Q: Which surface of the target does the binder cover? The target is a two-component response regulator from Bifidobacterium longum, and the binder is a nanobody.

Target sequence: MSGLDLGADDYLTKPFAYPELLARIRALQRRSVTSNATAAVLTRGDITLDSTRRLVFRDHGRTLVKLTPKEYGILLELMRAEGGYVTAHELYDAVWDEPTATDPTDVIKTTIYSLRRKLADREAIVSTRGEGYRLQ

Starting nanobody: QVQLQESGGGLVQPGGSLRLSCTASESLDSLKGVGWYRQISGKERELVARIIIPIDRTDYSDSVKGRFTITRDNTKNTVYLQMNSLKRGDTAVYYCNAEVIRDYEIVNIWGQGTQVTVSS

A: It covers a patch of strands and adjoining loops, where a phenylalanine and two leucines lie among polar, often positively charged residues. Every structure and outcome here is computed rather than measured. Numbering runs sequentially along each chain, without an antibody scheme.

Q: Call the best design so far the template, beginning with this nanobody. Is its Lys32Gly variant, in CDR1, predicted to bind less or more avidly?

A: Far less avidly, by prediction. The binder's Lys32 rests against target Phe57 and hydrogen-bonds to the backbone of target Gly61 and Arg62. Glycine has no side chain for either job, and no reliable pose emerges.

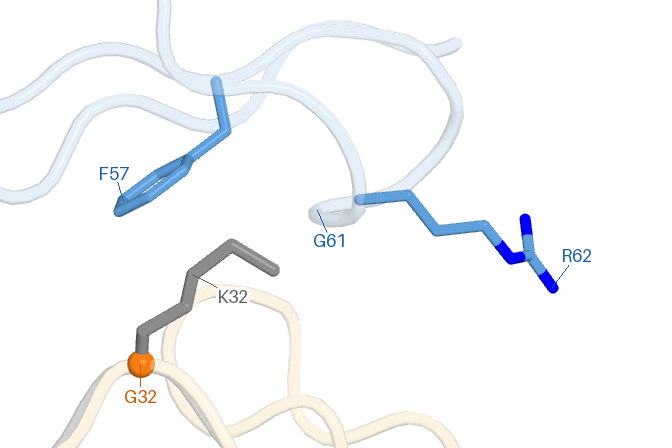
Lys32Gly overlaid on the template's pose, with the old side chain gray, the new residue orange, and target Phe57, Gly61 and Arg62 blue. Dashes in these pictures mark polar contacts in a single prediction; the text counts only contacts that most of the models share.

Q: What would you expect from Ile55Thr, in CDR2?

A: Expect weaker binding. Ile55 sits against target Thr48 and His60, whereas the smaller threonine only grazes target Val41, Thr43 and Thr48. The looser fit probably explains the loss, and the template is unchanged.

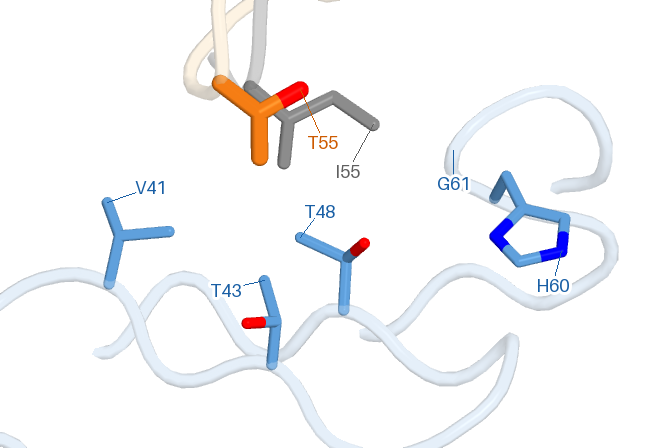
Ile55Thr beside target Val41, Thr43, Thr48 and His60.

Q: If the template acquires Lys32Gln, which way does binding move?

A: Probably nowhere; the prediction stays about flat, so lysine remains. Glutamine still touches target Phe57 and trades the loop hydrogen bonds for one to target Arg53. That may offset other losses: binder Ser30 and Leu31 no longer bond to Arg53, and binder Ile52 leaves target Arg62.

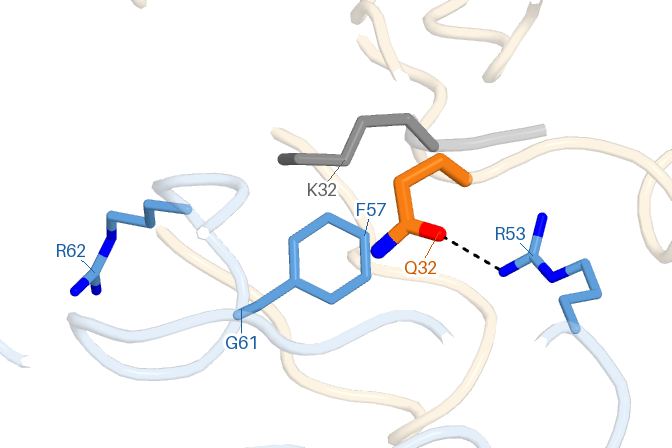
Lys32Gln with target Arg53, Phe57, Gly61 and Arg62.

Q: Does the Tyr104Leu variant, in CDR3, bind less or more avidly than the template?

A: About equally, as modelled, and it is not kept. Tyrosine contacts target Leu55, Leu64 and Lys66, while leucine reaches only Lys66. Binder Glu105 also gains a salt bridge to that lysine. The ring seems dispensable.

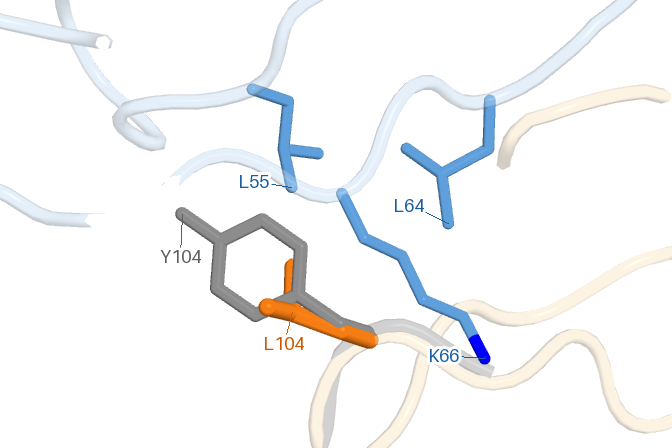
Tyr104Leu near target Leu55, Leu64 and Lys66, with the old binder overlaid on the new pose.

Q: What should I expect from Ile101Phe, also in CDR3?

A: Expect much weaker binding. Ile101 nestles against target Phe57 and Leu64, and the variant cannot be placed with confidence. Both side chains are hydrophobic, so the ring's size or shape is the likely problem.

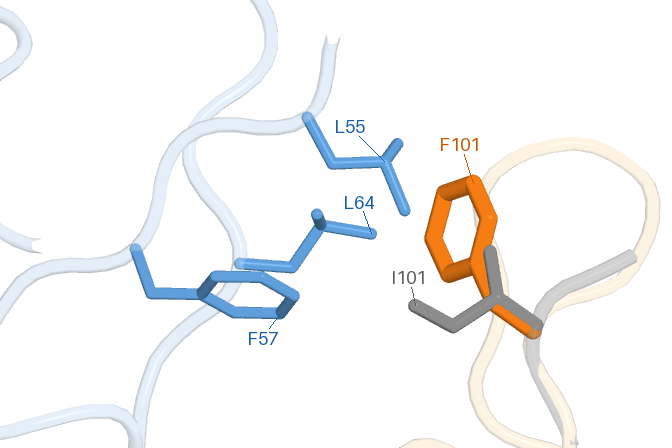
Ile101Phe overlaid on the template's pose, near target Leu55, Phe57 and Leu64.

Q: Where does binding go with Pro54Asn, in CDR2?

A: Sharply downward, in the prediction. Proline lies against target Val41, Thr48 and Asp50 on the strands, and with asparagine the pose becomes uncertain. A polar amide may be a poor substitute for that nonpolar surface.

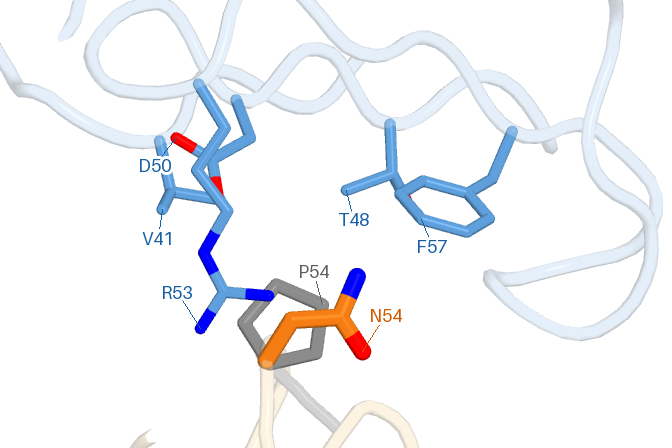
Pro54Asn beside target Val41, Thr48 and Asp50.

Q: Is the Lys32Arg variant a less or more avid binder?

A: Less avid, as computed. Arginine touches target Phe57 and Arg62 and keeps the backbone bond to Arg62, but loses the one to Gly61. Binder Arg57 gains contact with Arg62, while binder Pro54 and Tyr104 leave target Thr48 and Leu55, respectively. Positive charge alone seems insufficient.

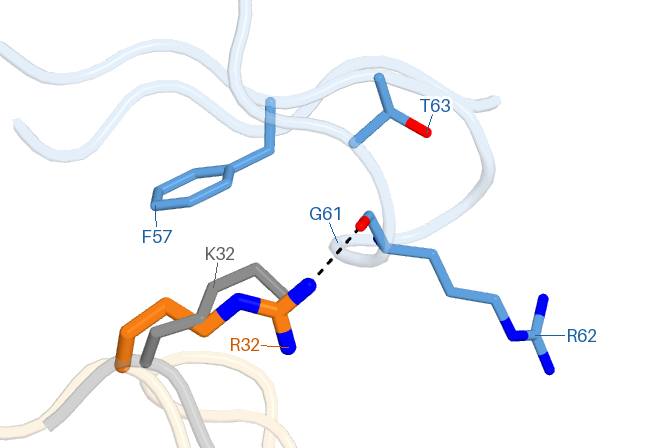
Lys32Arg with target Phe57, Gly61, Arg62 and Thr63.

Q: What would you expect if Arg57Asn were applied to the binder's CDR2?

A: Expect roughly unchanged binding, so the template stands. Arginine leans on target His60 but sits near the similarly charged target Arg62. Asparagine removes that pairing and hydrogen-bonds to the His60 backbone, while binder Tyr104 loses target Leu55. Gains and losses may cancel.

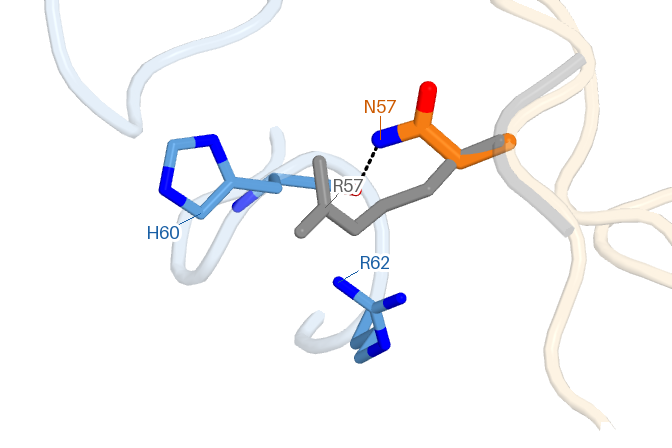
Arg57Asn beside target His60 and Arg62.

Q: Suppose the template acquires Pro54Lys. Which direction does binding take?

A: Steeply downward, by prediction. No dependable pose remains to show what replaces proline's contacts. As with asparagine, a polar group may be unwelcome here, even a positive one near target Asp50.

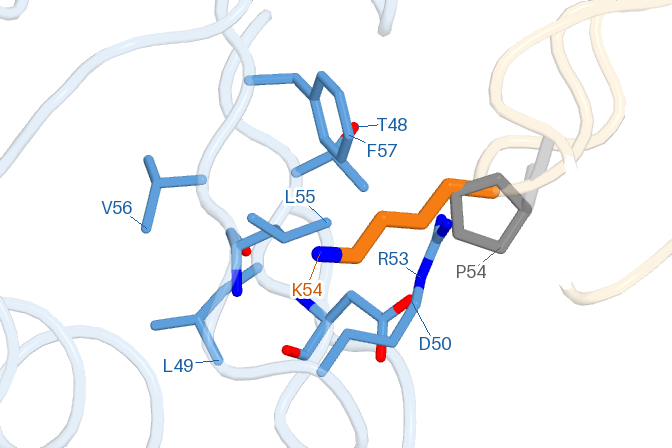
Pro54Lys overlaid on the template's pose, near target Thr48, Asp50, Arg53 and Phe57.

Q: Does the Pro54Ile variant bind less or more avidly?

A: More avidly, as predicted, and it becomes the template. Isoleucine keeps the contacts with target Val41, Thr48 and Asp50 and also reaches Phe57. The added hydrophobic packing apparently outweighs losing the backbone bonds from binder Ser30 and Leu31 to target Arg53, and binder Tyr104's contact with target Leu64.

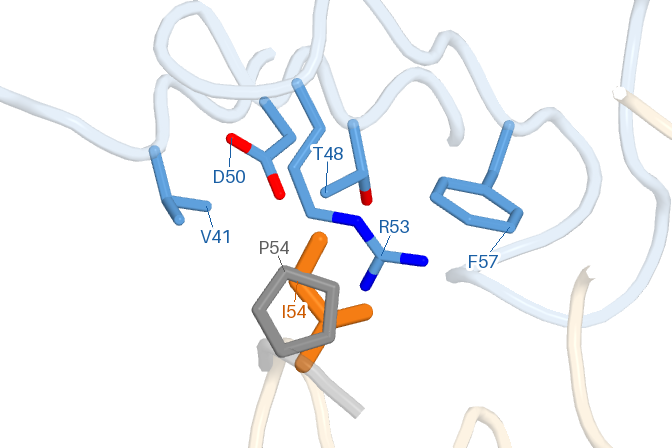
Pro54Ile with target Val41, Thr48, Asp50 and Phe57.

Q: What do you expect from Tyr104Phe on this template?

A: Expect little change in binding, and tyrosine stays. Both rings lie against target Leu55 and Lys66, so the hydroxyl appears to add little.

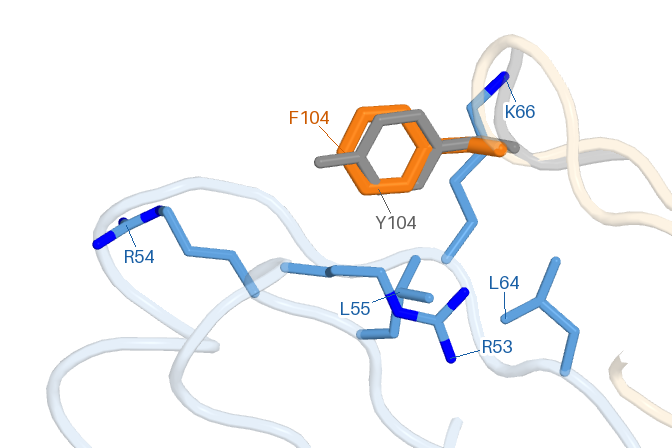
Tyr104Phe near target Leu55, Leu64 and Lys66.

Q: Which way does Tyr104Leu move binding now that Ile54 is present?

A: The prediction again stays about flat, and the mutation is left out. Leucine holds on to target Lys66 and gives up Leu55, suggesting that this position's contact with Leu55 matters little.

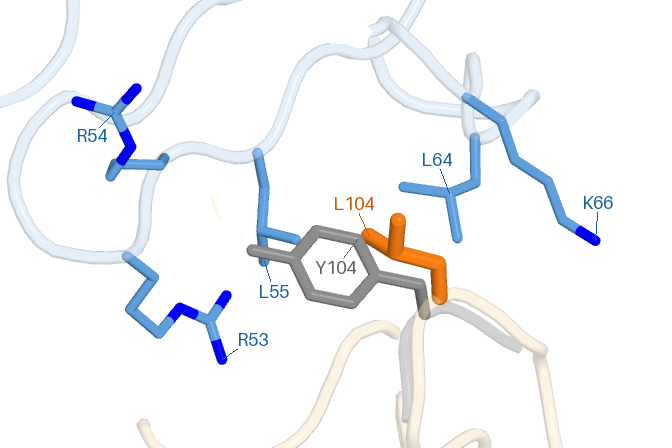
Tyr104Leu beside target Leu55, Leu64 and Lys66.

Q: And with Ile54 present, does the Ile55Thr variant bind less or more avidly?

A: More avidly, as modelled, making it the new template. Threonine gives up target Thr48 but stays against His60 and hydrogen-bonds to its backbone. Binder Arg57 also bonds to His60 and is no longer close to target Arg62, while binder Lys32 loses its bond to target Gly61 and its packing against Arg62.

The same mutation is unfavorable beside Pro54, so its effect depends on its neighbor. Ile54 may seat the loop so that the hydroxyl can find a partner.

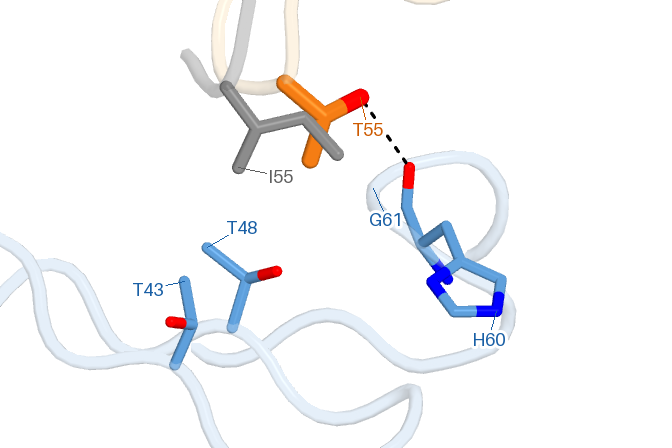
Ile55Thr with target Thr43, Thr48, His60 and Gly61.

Q: What would you expect from adding Lys32Leu?

A: Expect far weaker binding. Leucine preserves the contact with target Phe57 but cannot make lysine's hydrogen bond to the Arg62 backbone, and binder Arg57 again sits near that target arginine. Hydrophobic contact alone seems inadequate here.

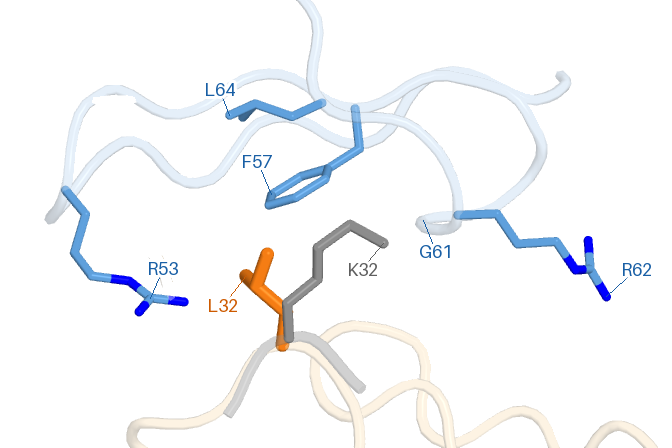
Lys32Leu near target Phe57, Gly61 and Arg62.

Q: If the template acquires Lys32Glu instead, where does binding move?

A: Far downward, in the prediction, with no trustworthy pose. Although target arginines lie nearby, a carboxylate cannot donate a hydrogen bond to the backbone as lysine does, which may explain the loss.

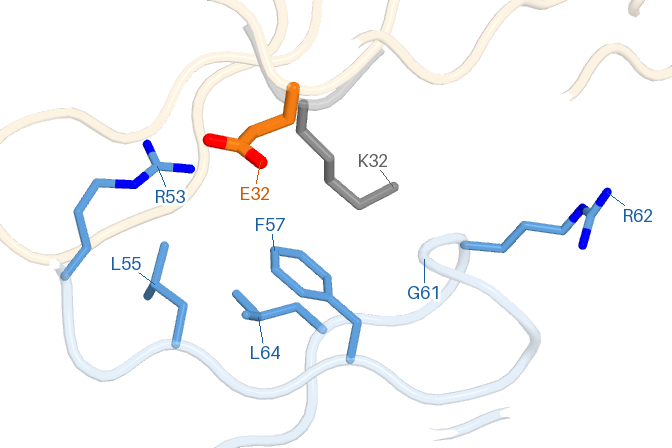
Lys32Glu overlaid on the template's pose, near target Arg53, Phe57, Gly61 and Arg62.

Q: Is the Lys32Trp variant less or more avid than the template?

A: Much less avid, as computed, so lysine stays. Tryptophan contacts target Phe57 and Arg62 and bonds to the backbone of Gly61 instead of Arg62. Binder Thr55 gains target Thr48, and binder Arg50 is no longer near target Arg62. These contacts do not explain so large a drop, though the ring's bulk might.

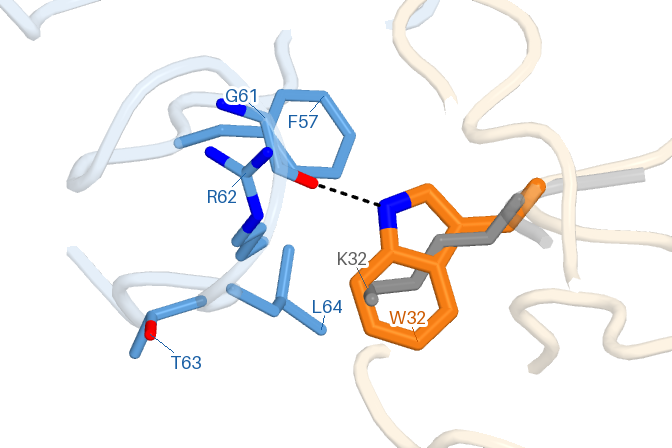
Lys32Trp with target Phe57, Gly61, Arg62 and Leu64.

Q: Which design is best overall?

A: The one carrying Pro54Ile and Ile55Thr. It is predicted to bind far better than the starting nanobody, with a confidently modelled interface.

Final sequence: QVQLQESGGGLVQPGGSLRLSCTASESLDSLKGVGWYRQISGKERELVARIIIITDRTDYSDSVKGRFTITRDNTKNTVYLQMNSLKRGDTAVYYCNAEVIRDYEIVNIWGQGTQVTVSS

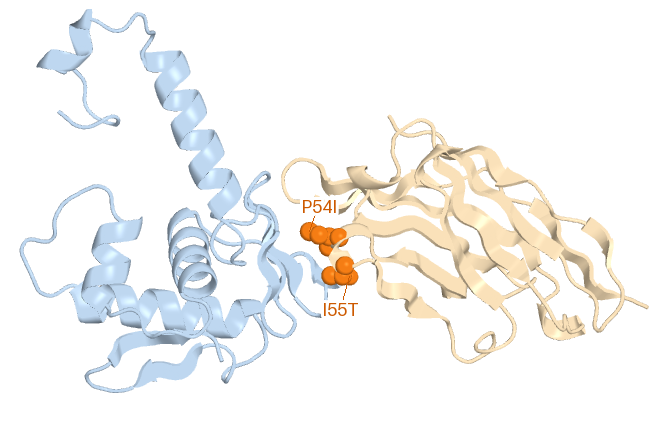
The final complex, with the target pale blue, the binder pale orange, and the Pro54Ile and Ile55Thr side chains as orange spheres.

Q: What does this target want from a binder?

A: The predictions favor aliphatic side chains on the strands around target Phe57, supplied by binder Ile54 and Ile101, and hydrogen bonds to the target's His60 to Arg62 stretch. Binder Thr55 provides one, but is favored only once Ile54 is present. Position 32 appears to need a long, slender hydrogen-bond donor: lysine, with glutamine comparable in the starting design.

The final model also has salt bridges from binder Asp59 to target Arg62 and from binder Glu105 to target Lys66, though neither binder residue is varied. Binder position 104 tolerates tyrosine, phenylalanine or leucine, and position 57 accepts asparagine in the starting design.

In the binder, the predictions argue against asparagine or lysine at 54, phenylalanine at 101, and glycine, leucine, glutamate, tryptophan or, less severely, arginine at 32.